Target, a sucrase ferredoxin from Pseudonocardia (possibly a single domain): MEADATPRCAQESLRGVELDMARAEPVLFVCGHGGRDRCCVIEGRPLAAELAGSGVDVWECSHLGGHRFAPTALVLPSGYAYGRLDVSATLTAFDAARAGEMELGRCRGRTTWPGPGQVAELVVRATVGIWAVGALTVDVGDPKTPRVRHVDGRTWQVGLHRGALAGPRPSDCGGEPEPVSPLIAGPVEQVT

Starting design, a 63-residue minibinder: MITINIKKEKGILEVVLPDLREAKEVTLIMEGMTEKEARRIARAFRIAYPELEIKVYIDGVEQ

The site on the target comprised strand residues, including Val27, Phe29, Trp59 to Cys61 and Leu76, a few helical residues such as Met21, and loops at Ala24 to Pro26, His33, Asp57, Ser62 to Leu64, Pro77 to Ser78 and Thr111 to Pro114. All structures and binding changes were computed, and none was measured in the laboratory. Every mutation was made in the binder, and each mutant was compared with the current lead, initially the starting design.

The first mutant, Val15Tyr+Arg40Tyr, placed aromatic rings in a loop and in the binder's first helix. The starting design could not be reliably positioned on the target, so its residues had no assignable contacts. With these mutations made, the binder was predicted to bind worse. Its position also remained uncertain, leaving no structural explanation.

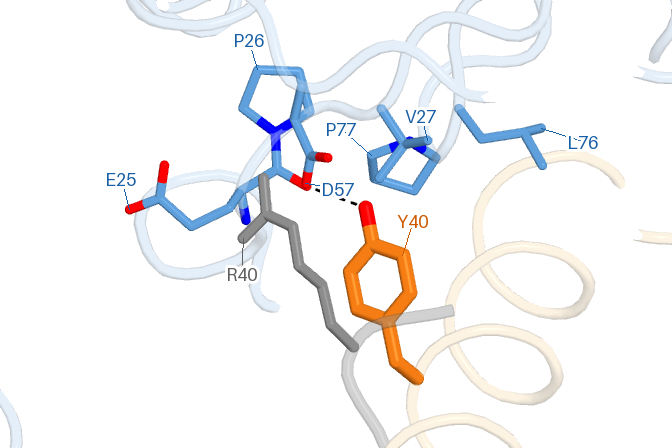
Arg40Tyr near target Glu25, Val27 and Asp57, with the old side chain in gray, the new one in orange and target residues in blue. Dashes in these pictures mark polar contacts in a single prediction; only those that persist from model to model count as bonds in the text.

Leu52Ile exchanged a loop leucine for its β-branched isomer. Introduced into the binder, it gave a predicted affinity that was roughly conserved. The complex was still poorly defined, and the mutation was not kept.

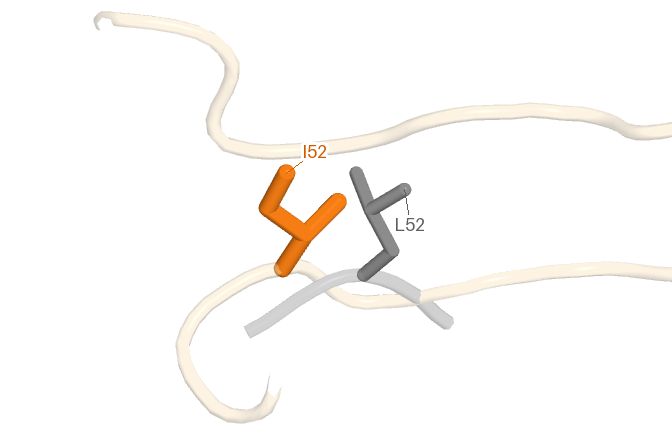
Leu52Ile, with no target residue near enough to be shown.

Leu17Lys put a positive charge in place of another loop leucine. The modelled effect on binding was a probable wash. The lysine formed no persistent contact with the target and was dropped.

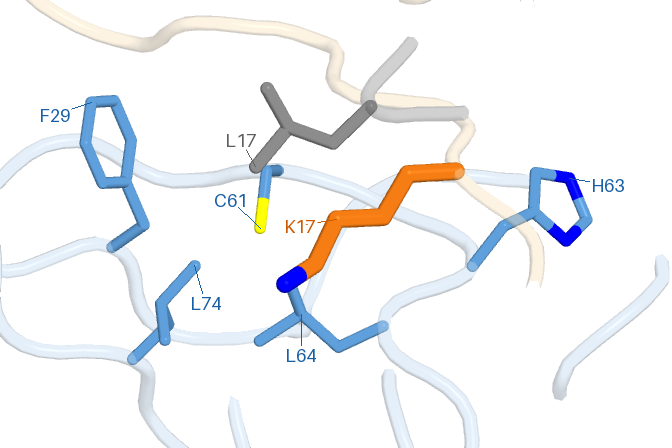
Leu17Lys near target Phe29, His63, Leu64 and Leu74.

Arg40Leu+Ile47Phe removed a charge from the first helix and added an aromatic ring to it. When the pair was introduced, computed binding weakened. The extra hydrophobicity produced no defined binding mode, and the two effects could not be separated.

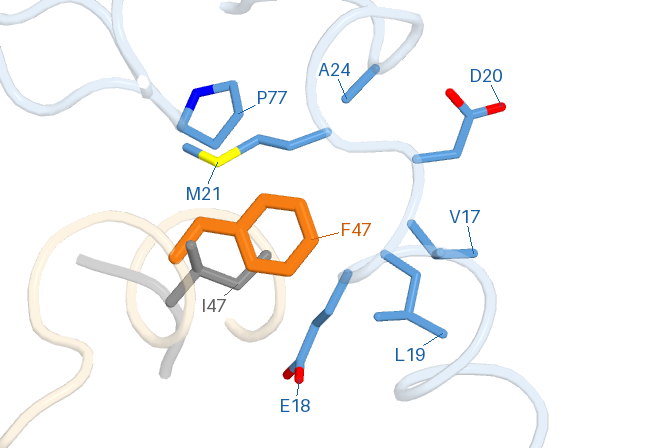
Ile47Phe near target Met21, Ala24 and Pro77.

The binder was next changed by Ile12Thr+Glu14Asp+Ala48Asn, which shortened two side chains in the second strand and put an amide on the helix. What followed for predicted binding was impairment. The model again gave no dependable contacts to account for it.

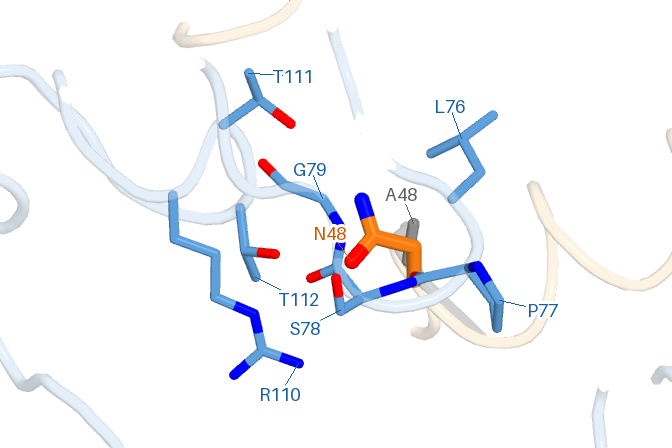
Ala48Asn near target Pro77, Gly79 and Thr112.

Arg21Tyr+Ile47Thr+Ala48Leu combined a loop tyrosine with a shift of hydrophobic bulk along the helix. With these mutations, the binder appeared in the model to bind less tightly. Its placement was unresolved, and the starting design remained the current lead.

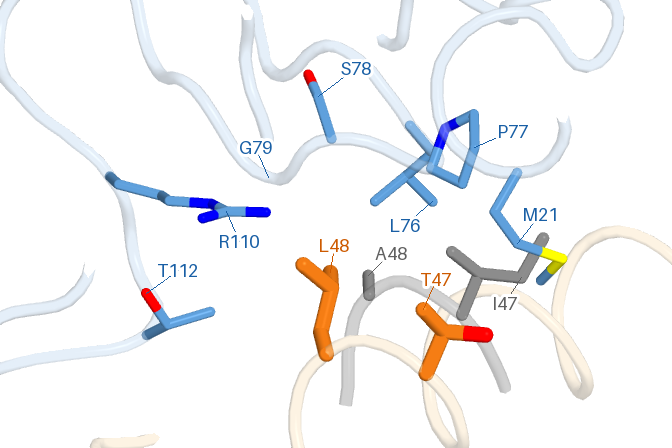
Ala48Leu and Ile47Thr near target Met21, Pro77 and Thr112.

Ala44Tyr replaced a methyl group in the first helix with a phenolic side chain. With this mutation made, the binder was predicted to bind far better, and the mutant became the current lead. The complex was now well defined: Tyr44 lay against target Ala24, Glu25, Val27, Leu76 and Pro77 and hydrogen-bonded to the Glu25 backbone. The ring probably filled a largely nonpolar patch that alanine was too small to reach across, while the hydroxyl found a polar partner at its rim. Together these could have anchored the helix in one orientation.

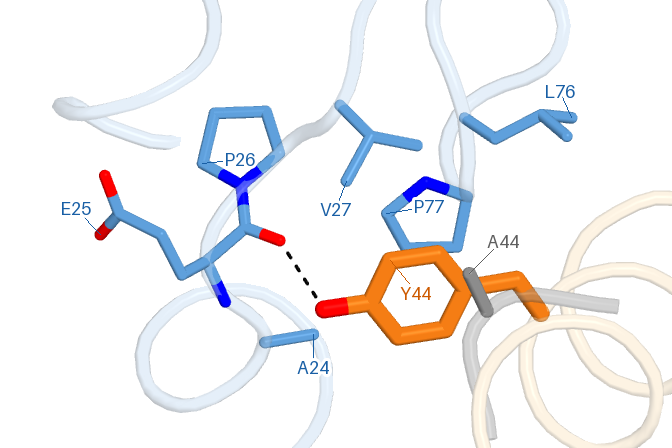
Ala44Tyr near target Ala24, Glu25, Val27, Leu76 and Pro77.

Glu14Asp shortened a second-strand residue that hydrogen-bonded to target Ser62. On its own, it gave a predicted affinity that was essentially conserved. Asp14 kept the Ser62 bond and added a salt bridge to target Arg36, while binder Ile12 came to touch target His33. The ion pair may have been worth little because water competes for exposed charges. The current lead was unchanged.

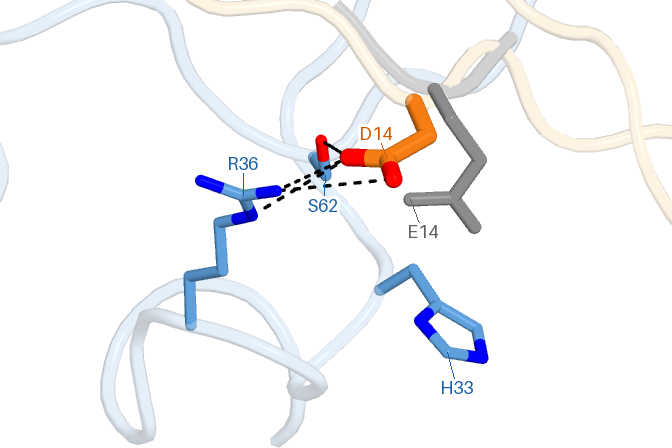
Glu14Asp near target His33, Arg36 and Ser62.

Glu14Tyr replaced the same Ser62-bonded glutamate with an aromatic residue. Computed binding showed no clear change, and the mutant was set aside. Tyr14 rested against Ser62 without the hydrogen bond. Since glutamate, aspartate and tyrosine performed alike, this side chain probably contributed little.

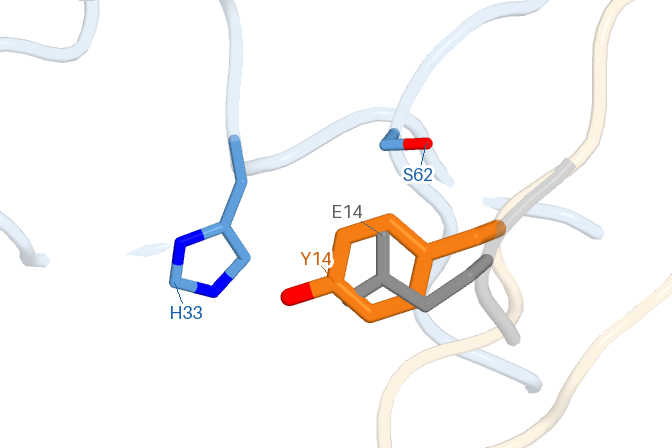
Glu14Tyr near target His33 and Ser62.

Glu9Asp+Glu37Gln+Arg43Glu altered three charged residues. Glu9, in the first strand, had no lasting target contact, while on the helix Glu37 lay against target Trp59 and Arg43 grazed target Ala24. When these mutations were introduced, predicted binding weakened greatly, and the binder lost its defined position. Charge reversal at position 43, near a target segment that includes Glu25, was one plausible cause, but it was not tested alone.

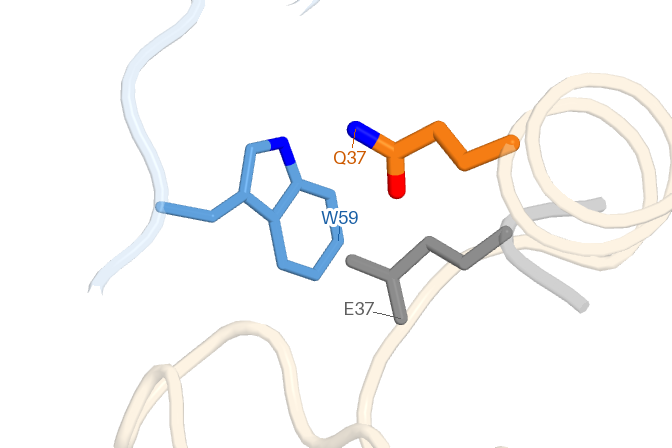
Glu37Gln beside target Trp59.

The binder was then changed by Ile6Phe+Lys8Phe+Glu14Asp. Ile6 and Lys8, in the first strand, did not consistently reach the target, and Glu14 bonded to target Ser62. What followed for predicted binding was enhancement, and all three mutations entered the current lead. Phe8 packed against target Trp59, Phe6 lightly brushed target Phe29, and Asp14 retained the Ser62 bond. Binder Leu17 gained a main-chain hydrogen bond with target His63, and binder Ile12 shifted from target Glu60 to His33. Because Glu14Asp alone had been neutral, the gain probably came from the phenylalanines extending nonpolar contact over the target's aromatic strand residues, although neither was isolated.

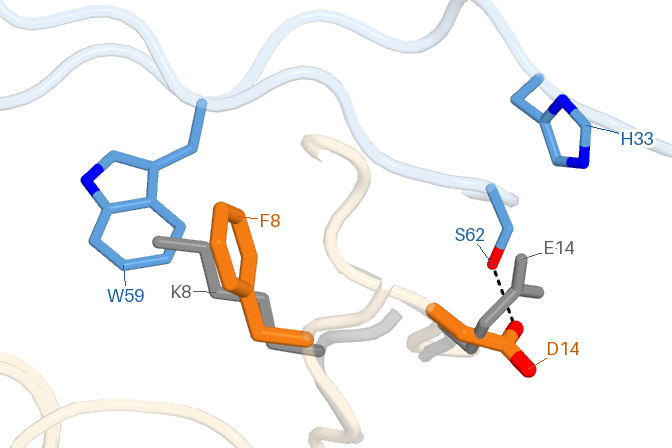
Glu14Asp and Lys8Phe near target His33, Trp59 and Ser62.

Ala48Leu enlarged a residue at the end of the helix whose backbone hydrogen-bonded to target Pro77 and Thr112. With it, the binder appeared in the model to bind more tightly, and this mutant became the current lead. In place of those bonds, Leu48 packed against target Pro77, Gly79 and Thr112, probably using the room left by the glycine's lack of a side chain. Elsewhere, binder Ile12 regained target Glu60, Arg21 reached Thr112 and Met33 reached Trp59, while Tyr49 stopped packing against Thr111. The same leucine had been part of an unfavorable mutant before Tyr44 was present, so its value may have depended on an anchored helix or been masked by the accompanying mutations.

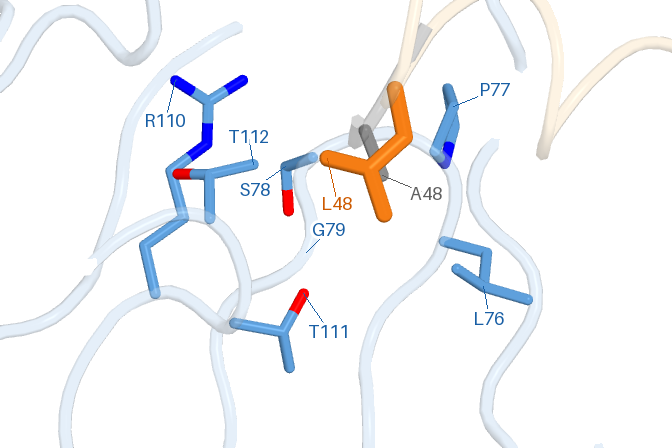
Ala48Leu near target Pro77, Gly79 and Thr112.

Phe6Leu+Ile41Gly+Leu48Ile changed three hydrophobic residues. Phe6 skimmed target Phe29, helical Ile41 packed against that same ring, and Leu48 covered target Pro77, Gly79 and Thr112. With these mutations made, the binder was predicted to bind far worse, and it no longer settled in a reliable position. Glycine at 41 was a likely contributor, since it removes a packing side chain and destabilizes helices, but the other two mutations could have shared responsibility.

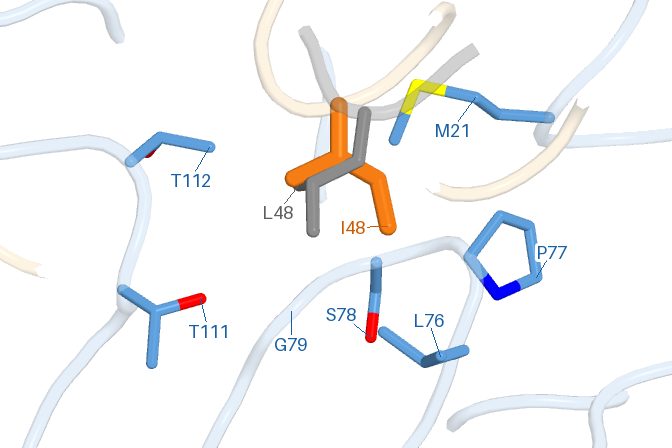
Leu48Ile near target Pro77, Gly79 and Thr112.

Lys10Asn+Arg39Lys altered a loop residue and a helix residue, neither in regular contact with the target. The pair gave a modelled affinity that was about conserved, and it was not retained. Both new side chains stayed clear of the interface, consistent with tolerant positions, although binder Phe45 lost its contact with target Leu76.

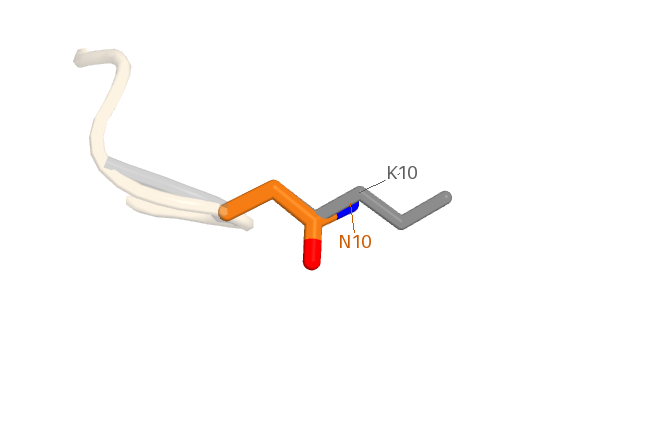
Lys10Asn, with no target residue within drawing range.

Val16Pro changed a residue that packed against target His63, in the loop following the second strand. The predicted result was a severe impairment of binding, and the complex became ill-defined. Proline lacks an amide hydrogen and restricts the backbone, so it probably distorted the segment that ran alongside target Glu60 to His63.

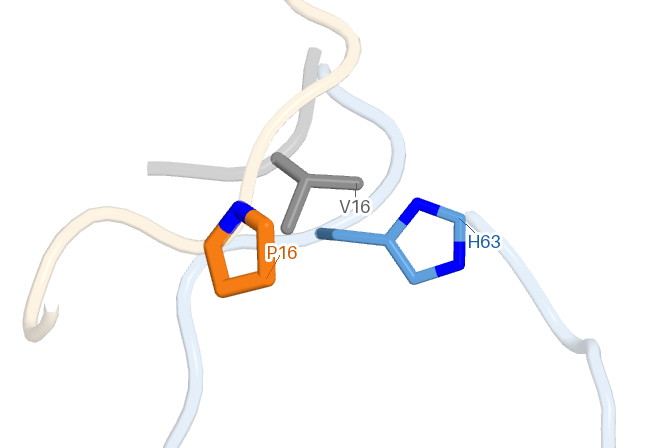
Val16Pro, overlaid on the current lead's pose, beside target His63.

Leu28Phe+Arg39Lys involved the third strand and the helix, at positions without sustained target contact. When the pair was introduced, computed binding improved, and both mutations passed into the current lead. The contacts did not explain the gain: neither new residue engaged the target, and binder Met33 and Pro50 lost contact with target Trp59 and Val17, respectively. Arg39Lys had already appeared in a neutral mutant, which hinted that Phe28 acted through the binder's own packing, but this remained untested.

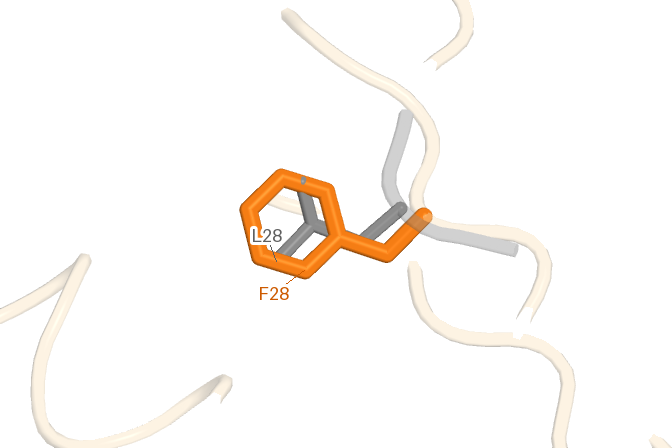
Leu28Phe, with no target residue close enough to appear.

The binder was changed by Arg40Met+Phe45Ala, both on the helix. Arg40 formed a salt bridge with target Asp57 and a hydrogen bond to the target Glu25 backbone, and Phe45 packed against target Leu76. What followed for predicted binding was a large impairment. Met40 lay against target Val27 and Trp59 but could not make the polar interactions, and Ala45 fell short of the target. The methionine's packing apparently did not compensate, though the costs of losing the arginine and the ring could not be told apart.

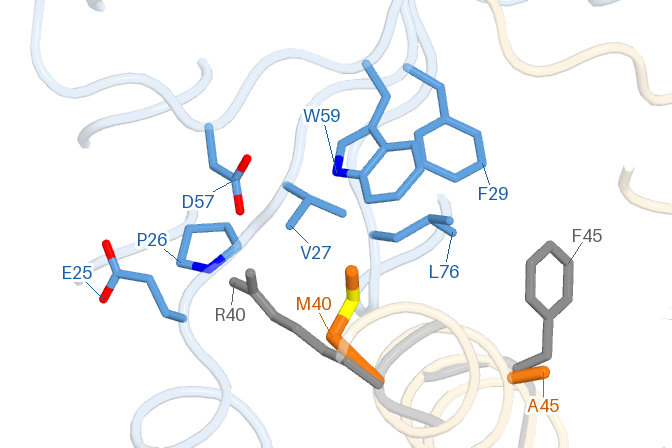
Arg40Met and Phe45Ala near target Glu25, Val27, Asp57, Trp59 and Leu76.

Tyr44Phe+Tyr49Lys replaced two tyrosines. Tyr44 occupied the patch around target Val27, Leu76 and Pro77 and bonded to the Glu25 backbone, while Tyr49, just past the helix, hydrogen-bonded to target Thr111 and packed against Thr112. With these mutations, the binder appeared in the model to bind much less tightly. Phe44 kept Val27, Leu76 and Pro77 but lost Ala24 and Glu25, along with the hydrogen bond, and Lys49 had no stable partner. Binder Ile41 also lost target Phe29, and Leu48 lost Gly79, suggesting that the helix had loosened. Either mutation, or both, could have been responsible.

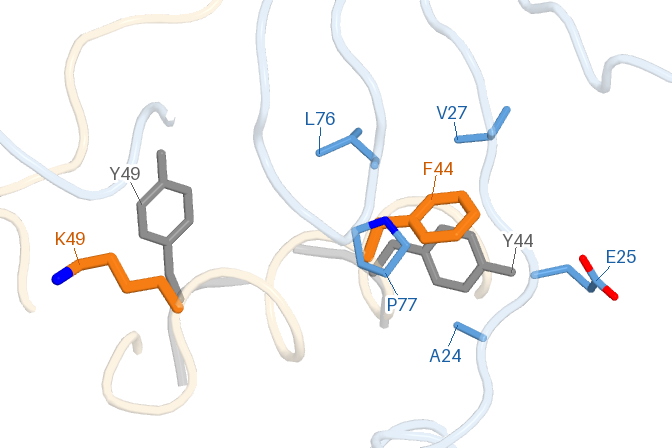
Tyr44Phe and Tyr49Lys, with the earlier binder overlaid on the new pose, near target Ala24, Glu25, Val27, Leu76 and Pro77.

The best design overall carried Ile6Phe+Lys8Phe+Glu14Asp+Leu28Phe+Arg39Lys+Ala44Tyr+Ala48Leu. It had a confidently modelled interface and was predicted to bind far better than the starting design.

Final design: MITINFKFEKGILDVVLPDLREAKEVTFIMEGMTEKEAKRIARYFRILYPELEIKVYIDGVEQ

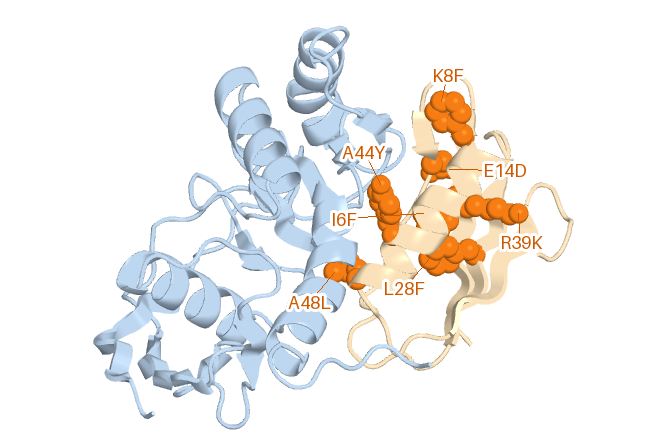
The final complex, with the target in pale blue, the binder in pale orange and side chains that differ from the start as orange spheres.

For this target, the predictions favored a helix presenting large nonpolar side chains, with polar groups at the edges of the contact. The clearest gains came from tyrosine at binder position 44, covering target Val27, Leu76 and Pro77 and bonding to the Glu25 backbone, and from leucine at 48, against target Gly79 and Thr112. Combined mutants also supported keeping Arg40 opposite target Asp57, Ile41 on Phe29 and Trp59, Phe45 on Leu76, and Tyr49 at Thr111 and Thr112, and favored an aromatic residue at 8 against Trp59. Binder Arg21 lay along target Thr111 to Pro114, and Ile47 against Met21 and Pro77.

The modelled interface also relied on main-chain hydrogen bonds from binder Leu13 to target Glu60 and Ser62, and from Val15 to Ser62, with the Leu13 side chain against Phe29, Trp59 and Cys61. Position 14 accepted acidic or aromatic residues, and positions 10 and 39 appeared tolerant. The predictions disfavored proline at 16, as well as combinations that truncated the helix's packing residues, replaced its anchoring arginine or the tyrosines at 44 and 49, or reversed the charge at 43.